# Side-chain recognition between a minibinder and arsenate reductase

The target was arsenate reductase.

Target sequence: MEIWLNPACSKCRSAVDLLNEAGAEYTVRRYLEQPPTAAELREVLSRLGLEPWDITRTQEPEAAELGIGGWERTDATRERWIEALAERPRLIQRPIITADDGTALVGRSEEAVREAVARSGRDDR

Starting minibinder sequence: DIIEYLEEQLRIVRIRRKYINRIIKELAESGDESYREPFEILAEIYRILEYIEDDLEYALRKLRQ

Computed backbone of the complex, before any changes:
């Protein structure tokens, strides 16, 4: 299990608390310090079953600078969104948890974090 | 009580962050290069307020459990 987080983010801290309470084994990626590449973003979006605009924090100052909230959300624009996230990792919604079964979730609720734990195998705890 | 105090501080910080964000959006939409430094200063203040908001939210979540 891997978690992409910002340690200052309250949802990230809550997710880590839940993972620790569950006795989960996980690795941490501080994606602001080690930004994901476009390739890594394509893979994680596939595992999430989401589009790049679903994980873009459009309220960020950098989003206002790009005007990204007004971009079209289509197959033709998907790569433009992905490239924006790779270039400006502050736009990426956090935390993102990749479970051991290869699925990913946005870990902003207790339910999502518990689901990631369940998908990482209960009997190997 | 401490929970009520922290709830009021969270409300205030959210209002301040929204106000700063409105100004940030106005500067960004202008497209005027002379606003680059004010934009960067306000973006930093926005980020500081976001960290405070995150700390308050986390503290309240822990206290309410």
């Amino acid at each position: 299990m891997e978690i992409w987080l910002n340690p200052a983010c309250s949802k990230c801290r809550s997710a880590v608390d839940l993972l620790n309470e569950a006795g989960a084994e996980y690795t941490v990626r501080r994606y602001l310090e080690q930004p994901p590449t476009a390739a890594e973003l394509r893979e994680v979006l596939s595992r999430l079953g989401l589009e790049p605009w679903d994980i873009t924090r459009t309220q960020e100052p950098e989003a206002a600078e790009l005007g990204i909230g007004g971009w079209e959300r289509t197959d033709a624009t998907r790569e433009r969104w992905i490239e924006a996230l790779a270039e400006r990792p502050r736009l990426i919604q956090r935390p993102i948890i990749t479970a051991d079964d290869g699925t990913a979730l946005v870990g902003r609720s207790e339910e999502a974090v518990r689901e990631a734990v369940a998908r990482s195998g209960r009997d190997d705890r | 009580d401490i929970i009520e105090y922290l709830e009021e501080q969270l409300r205030i910080v959210r209002i301040r962050r929204k106000y700063i964000n409105r100004i940030i959006k106005e500067l960004a939409e202008s497209g005027d290069e002379s606003y680059r430094e004010p934009f960067e200063i306000l973006a930093e203040i926005y980020r500081i307020l976001e960290y405070i908001e995150d700390d308050l939210e986390y503290a309240l979540r822990k206290l309410r459990q």

All structures and binding outcomes described here came from computation, and none was measured.

## Around target Pro61, Ser10 and Arg13

The first variant, p.Ile24Glu in the binder's first helix, lowered computed binding relative to the starting design, which served as the template, the best design so far. Ile24 had rested against target Pro61, whereas the glutamate variant could not be placed reliably on the target. A charged carboxylate was probably a poor partner for the nonpolar proline ring.

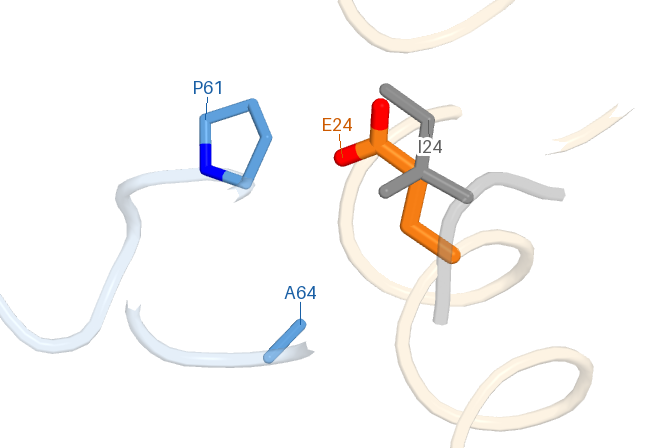
Binder replacement p.Ile24Glu near target Pro61 and Ala64, with the old side chain in gray, the new one in orange and target residues in blue. Dashes in these pictures mark polar contacts in a single prediction; only those that persist from model to model count as bonds in the text.

With p.Asp55Ser, in the second helix, computed binding stayed about level. Asp55 had formed a salt bridge with target Arg13, which the serine only grazed, and binder Asp54 also lost its hydrogen bond to the backbone of target Ser10. The salt bridge appeared dispensable, but with no gain the template was kept.

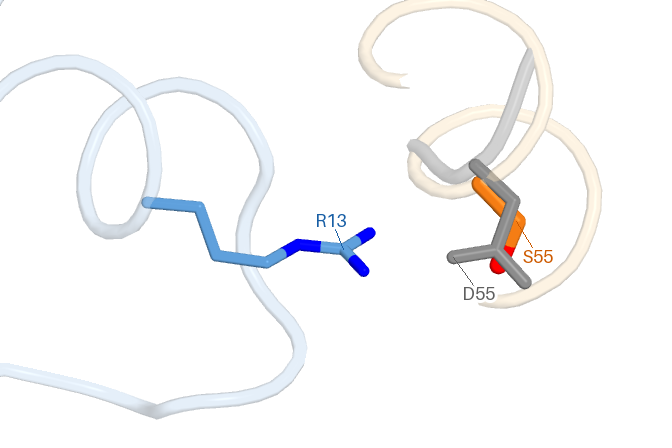
Binder replacement p.Asp55Ser beside target Arg13.

At the same position, p.Asp55Trp sent computed binding sharply down, and no dependable bound arrangement emerged. Since serine had been tolerated, giving up the salt bridge to target Arg13 was unlikely to be the whole cause. The bulk of the indole ring was the more plausible problem.

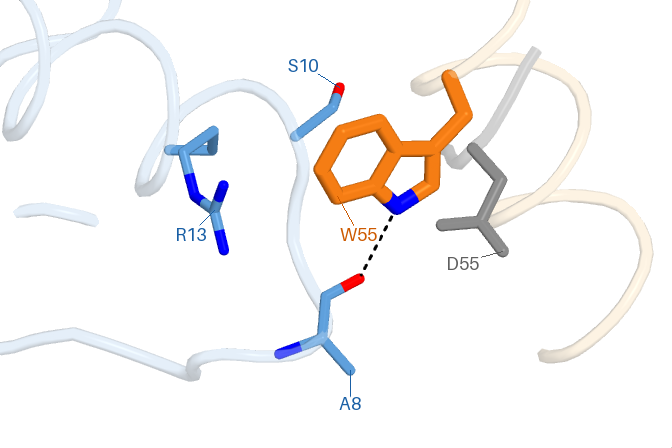
Binder replacement p.Asp55Trp with target Ala8, Ser10 and Arg13.

Computed binding fell with p.Tyr58Phe. Binder Tyr58, in the second helix, had lain against target Arg13 and Asp17 and made a hydrogen bond to the latter. Phenylalanine retained the ring without its hydroxyl, and the variant's position on the target became uncertain. The comparison suggested that this polar surface needed the hydrogen-bonding group as well as the ring.

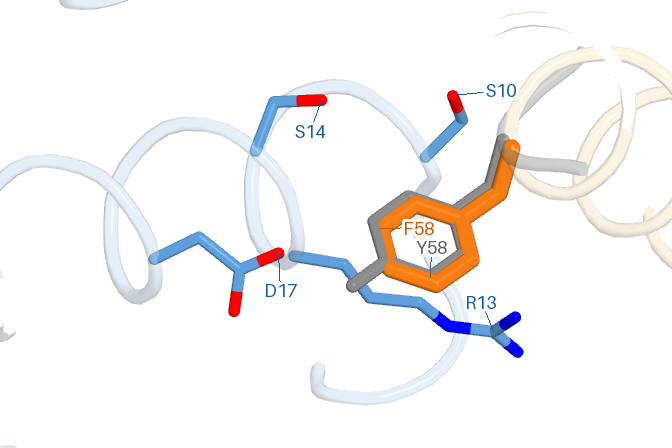
Binder replacement p.Tyr58Phe with target Ser10, Arg13, Ser14 and Asp17.

The replacement p.Asp54Trp caused a large drop in computed binding. Binder Asp54, also in the second helix, had nestled against target Cys9 and Ser10, hydrogen bonding to both the side chain and the backbone of the serine. No trustworthy complex was obtained with tryptophan, which was probably too large for this spot and could not accept hydrogen bonds as the carboxylate had.

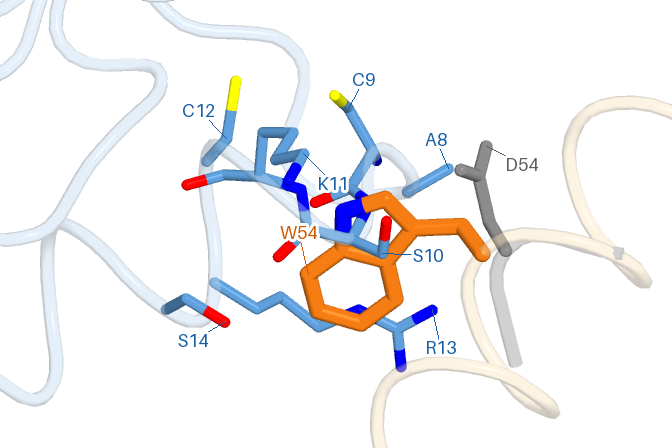
Binder replacement p.Asp54Trp, with the variant laid onto the template's pose, beside target residues Ala8 through Ser14.

## The target's Arg57–Glu65 segment, Arg13 and Arg90

In the first helix, p.Lys25Tyr left computed binding essentially unchanged. The lysine had made a hydrogen bond to target Gln59, while the tyrosine bonded to the backbone of target Thr58 and leaned on target Ala64. Binder Asn21 also gained a hydrogen bond to the Gln59 backbone. One set of contacts seemed to have been traded for another of similar worth, and the template retained lysine.

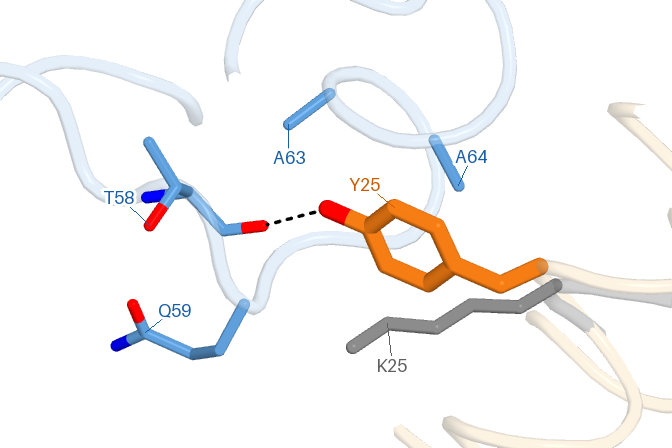
Binder replacement p.Lys25Tyr with target Thr58, Gln59, Ala63 and Ala64.

Computed binding went down steeply with p.Glu50Trp. From the second helix, Glu50 had formed salt bridges with target Arg57 and Arg94, despite lying near the like charge of target Glu60. The tryptophan variant found no convincing placement. A large neutral ring presumably could neither fit the site well nor balance the arginines' charge.

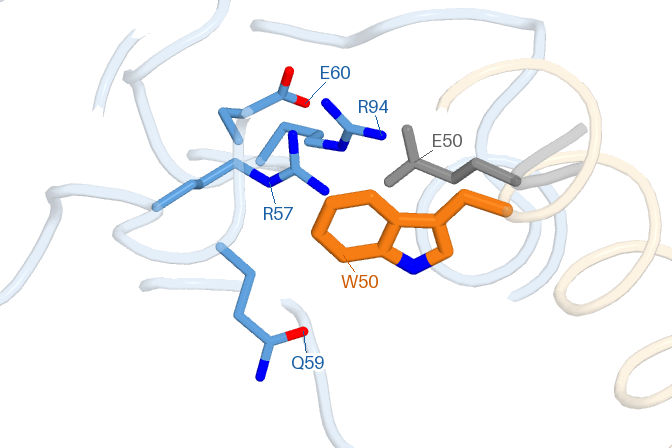
Binder replacement p.Glu50Trp with target Arg57, Gln59, Glu60 and Arg94.

The variant p.Asp55Tyr also reduced computed binding, though less severely than tryptophan at that position. In place of the aspartate's ion pair with target Arg13, there was no well-defined complex to inspect. Together with the tolerated serine, the aromatic replacements suggested that binder position 55 had limited room.

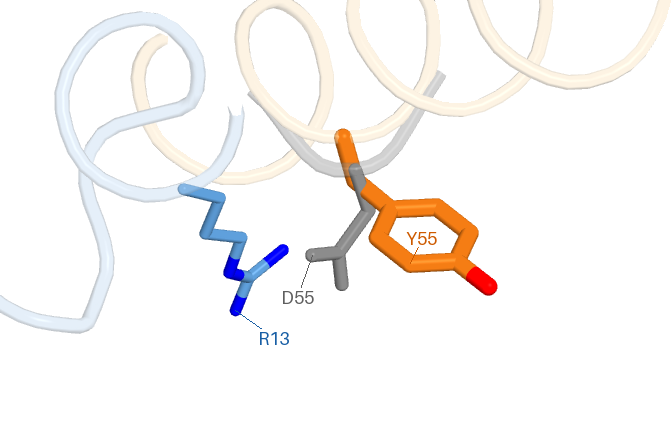
Binder replacement p.Asp55Tyr beside target Arg13.

With p.Ala28His, computed binding declined. Binder Ala28, in the first helix, had sat against target Ala64, a contact between very small side chains that would let the helices approach closely. The histidine variant's binding geometry remained unresolved, but its larger ring may have disturbed that close fit.

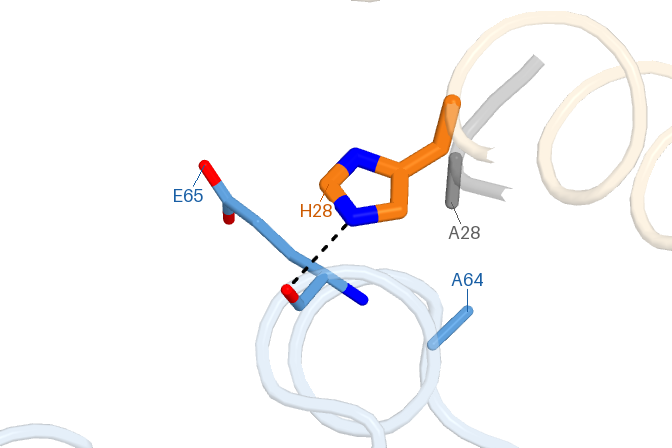
Binder replacement p.Ala28His near target Ala64 and Glu65.

The replacement p.Arg47Met, in the second helix, brought computed binding down. Arg47 had lain against target Arg90, placing like charges close together. Methionine removed that apparent repulsion, yet the variant did not settle reliably on the target. The contacts did not explain the loss, although arginines can stack through their flat guanidinium groups despite their charge.

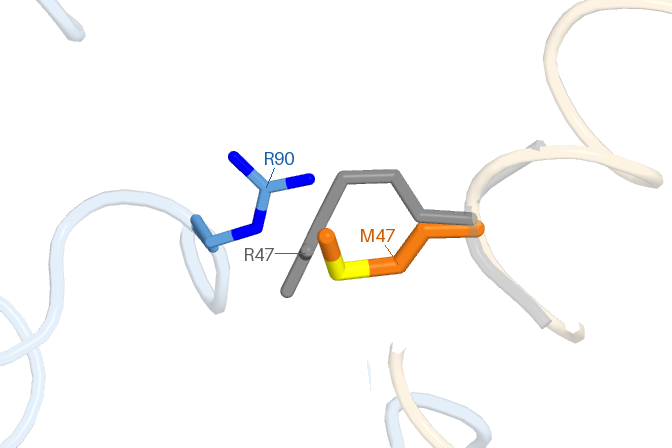
Binder replacement p.Arg47Met beside target Arg90.

Computed binding rose with p.Tyr46Trp, in the second helix. The tyrosine had touched target Pro61 and hydrogen bonded to the backbone of target Gln59. Tryptophan gave up that bond but spread across Gln59, Glu60 and Pro61, and its broader ring probably covered this stretch better.

Nearby, binder Asn21 gained a hydrogen bond to the Gln59 backbone. Binder Arg47 stopped resting on target Arg90 and formed a salt bridge with target Glu60, while coming near the positive charge of target Arg57. These adjustments may have contributed too. The variant became the new template, carrying Trp46 forward.

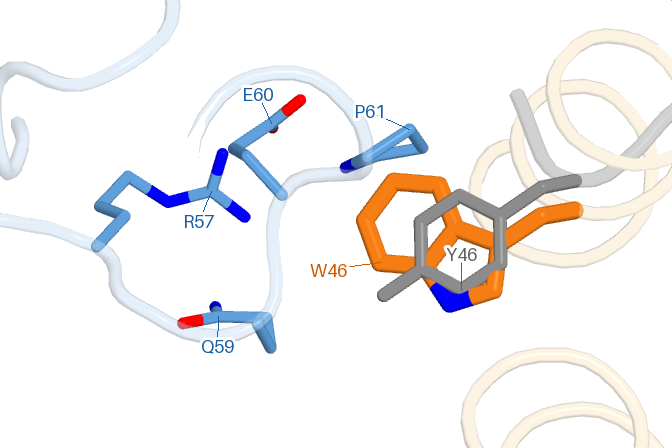
Binder replacement p.Tyr46Trp with target Arg57, Gln59, Glu60 and Pro61.

## The target's Ala8 loop, Arg94 and neighboring helices

Against the Trp46 template, p.Asp54Ser lowered computed binding. The aspartate had fitted against target Ala8, Cys9 and Ser10 and hydrogen bonded to the Ser10 side chain and backbone. Serine still touched Ser10 and bonded to the backbones of Ala8 and Ser10, and its own backbone bonded to target Arg13. Binder Arg47 meanwhile moved from near target Arg57 back onto target Arg90.

The new hydrogen bonds apparently did not make up for the lost contact with Cys9 and the lost bond to the Ser10 side chain. Serine may have been too short for this site, much as tryptophan had seemed too large.

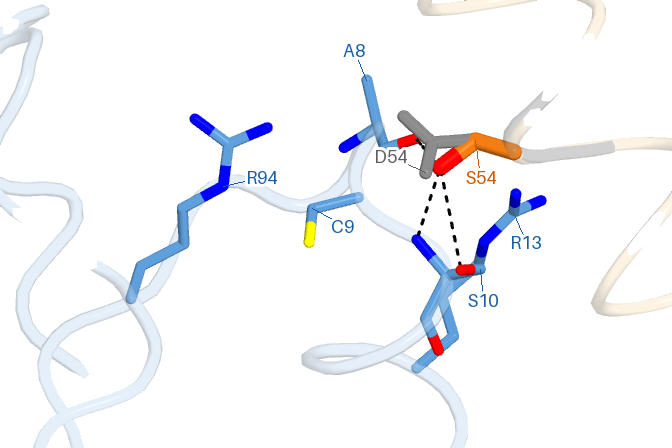
Binder replacement p.Asp54Ser with target Ala8, Cys9, Ser10, Arg13 and Arg94.

Computed binding also went down with p.Glu50Ser. Where the glutamate had bridged target Arg57 and Arg94, serine made no lasting contact. Farther away, binder Arg36 lost a salt bridge that it made with target Glu65 in the template, and binder Phe39 lost touch with the same residue. Relief from like-charge pairings, including that of binder Arg47 with target Arg57, did not compensate. As a small side chain also fared poorly, position 50 appeared to need the salt bridges themselves.

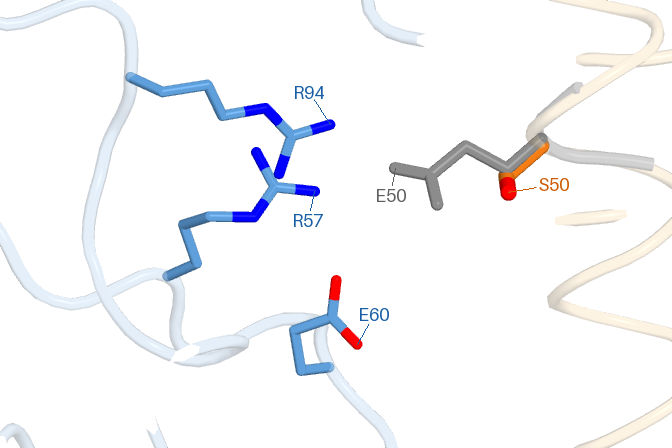
Binder replacement p.Glu50Ser with target Arg57, Glu60 and Arg94.

The charge reversal p.Asp55Lys produced a large fall in computed binding. The salt bridge with target Arg13 gave way to a close approach of positive charges, and binder Arg47 drew away from target Arg57. Repulsion from Arg13, perhaps compounded by lysine's length, was the likely cause. The earlier serine variant indicated that merely losing the attraction cost much less.

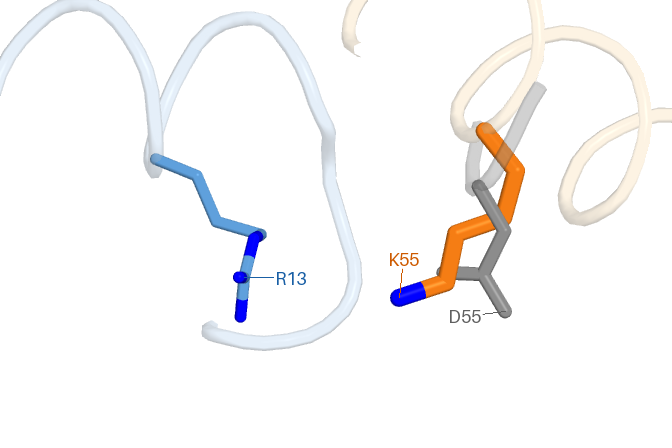
Binder replacement p.Asp55Lys beside target Arg13.

For p.Ala28Trp, computed binding decreased. Alanine had touched only target Ala64, while tryptophan extended to target Glu65 and hydrogen bonded to its backbone. However, binder Arg36 lost its salt bridge with Glu65. Taken with the histidine result, this suggested that position 28 preferred a small side chain, even when a larger one offered additional contacts.

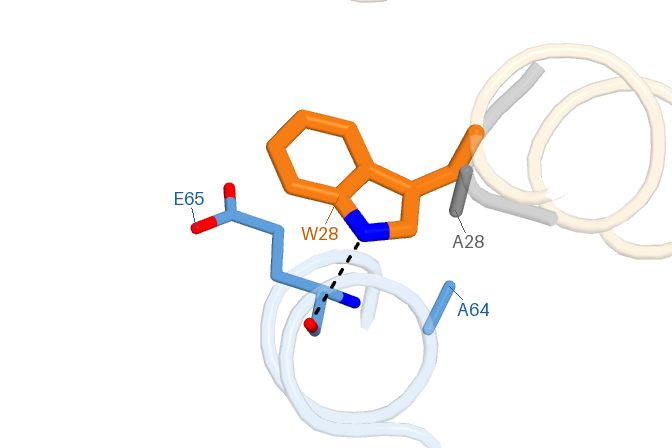
Binder replacement p.Ala28Trp near target Ala64 and Glu65.

## The target's Ser10–Leu18 helix and adjacent loops

With p.Arg61Trp, near the end of the binder's second helix, computed binding went up by a large margin. The arginine had touched and hydrogen bonded to target Ser14. Tryptophan lay along target Ser14, Asp17 and Leu18 and made a hydrogen bond to target Glu110, while binder Tyr58 gained contact with target Ser10.

The indole probably suited this site because it combined a broad nonpolar face, able to cover the leucine, with a ring NH that could donate to the glutamate. This variant became the template, now bearing both Trp46 and Trp61.

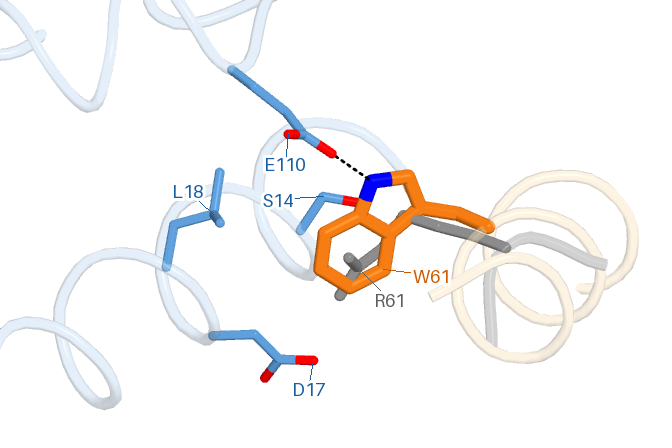
Binder replacement p.Arg61Trp with target Ser14, Asp17, Leu18 and Glu110.

On that template, p.Asp54Asn made no appreciable difference to computed binding. Asparagine lost the aspartate's contact with target Ala8 but stayed against Cys9 and Ser10, preserving the hydrogen bonds to the Ser10 side chain and backbone. Alongside the serine and tryptophan results, this implied that size and hydrogen-bond geometry mattered more than negative charge at position 54. The template kept its aspartate.

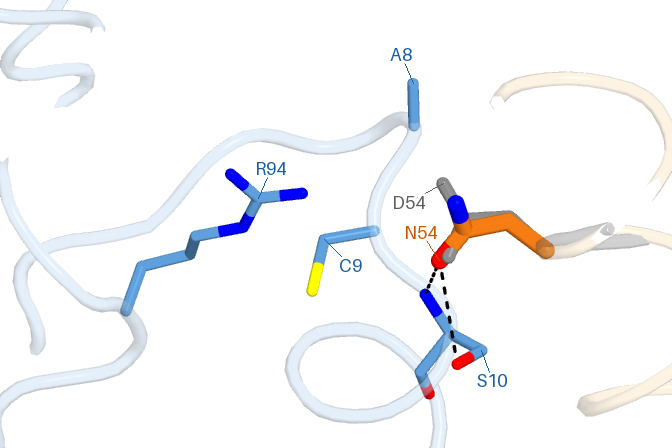
Binder replacement p.Asp54Asn with target Ala8, Cys9, Ser10 and Arg94.

Computed binding dropped with p.Glu50Asp. Aspartate retained the charge but was shorter by a methylene group, and it formed neither of the glutamate's salt bridges with target Arg57 and Arg94. It remained near the like-charged target Glu60, while binder Arg47 moved away from target Arg57. Position 50 therefore seemed to require reach as well as charge, and the glutamate was retained.

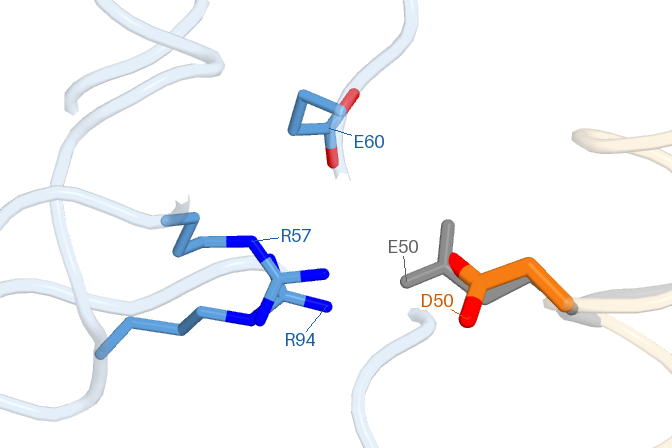
Binder replacement p.Glu50Asp with target Arg57, Glu60 and Arg94.

## The resulting interface

The best design overall was p.Tyr46Trp/p.Arg61Trp. Its computed binding was far above that of the starting design, and its interface was predicted with confidence.

Final minibinder sequence: DIIEYLEEQLRIVRIRRKYINRIIKELAESGDESYREPFEILAEIWRILEYIEDDLEYALWKLRQ

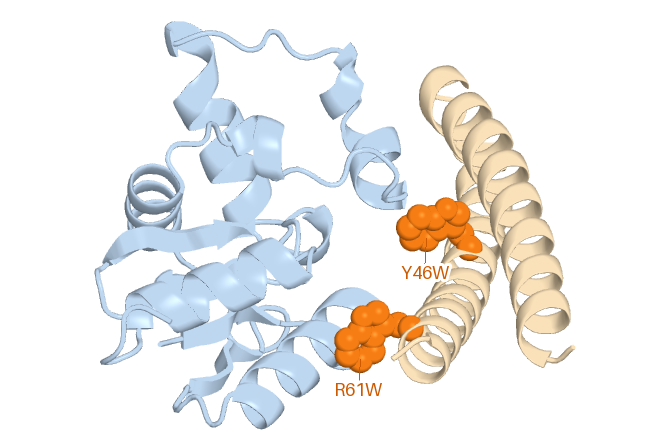
The whole final complex, with the target in pale blue, the binder in pale orange and the side chains that differ from the start as orange spheres.

## What the target asked of a binder

The predictions favored broad aromatic side chains at two sites on the binder's second helix. Trp61 covered target Ser14, Asp17 and Leu18 and bonded to Glu110, giving the larger computed gain, while Trp46 covered target Gln59 through Pro61. In the first helix, they favored nonpolar Ile24 against target Pro61 and small Ala28 against target Ala64.

Between the tryptophans, the modelled preference was for precisely fitted polar groups. Binder position 50 did best with glutamate, long enough to reach target Arg57 and Arg94. Position 54 suited aspartate or asparagine against target Cys9 and Ser10, and position 58 did better with a tyrosine hydroxyl available to target Asp17. Arginine was preferred to methionine at position 47, despite the positive charges nearby. There was some latitude at position 25, which accepted lysine or tyrosine, and at position 55, which accepted aspartate or serine.

The predictions argued against bulky rings at binder positions 28, 50, 54 and 55, a carboxylate at position 24, and a positive charge at position 55 facing target Arg13. They also disfavored shortening the side chains at positions 50 and 54 or removing the hydroxyl at position 58.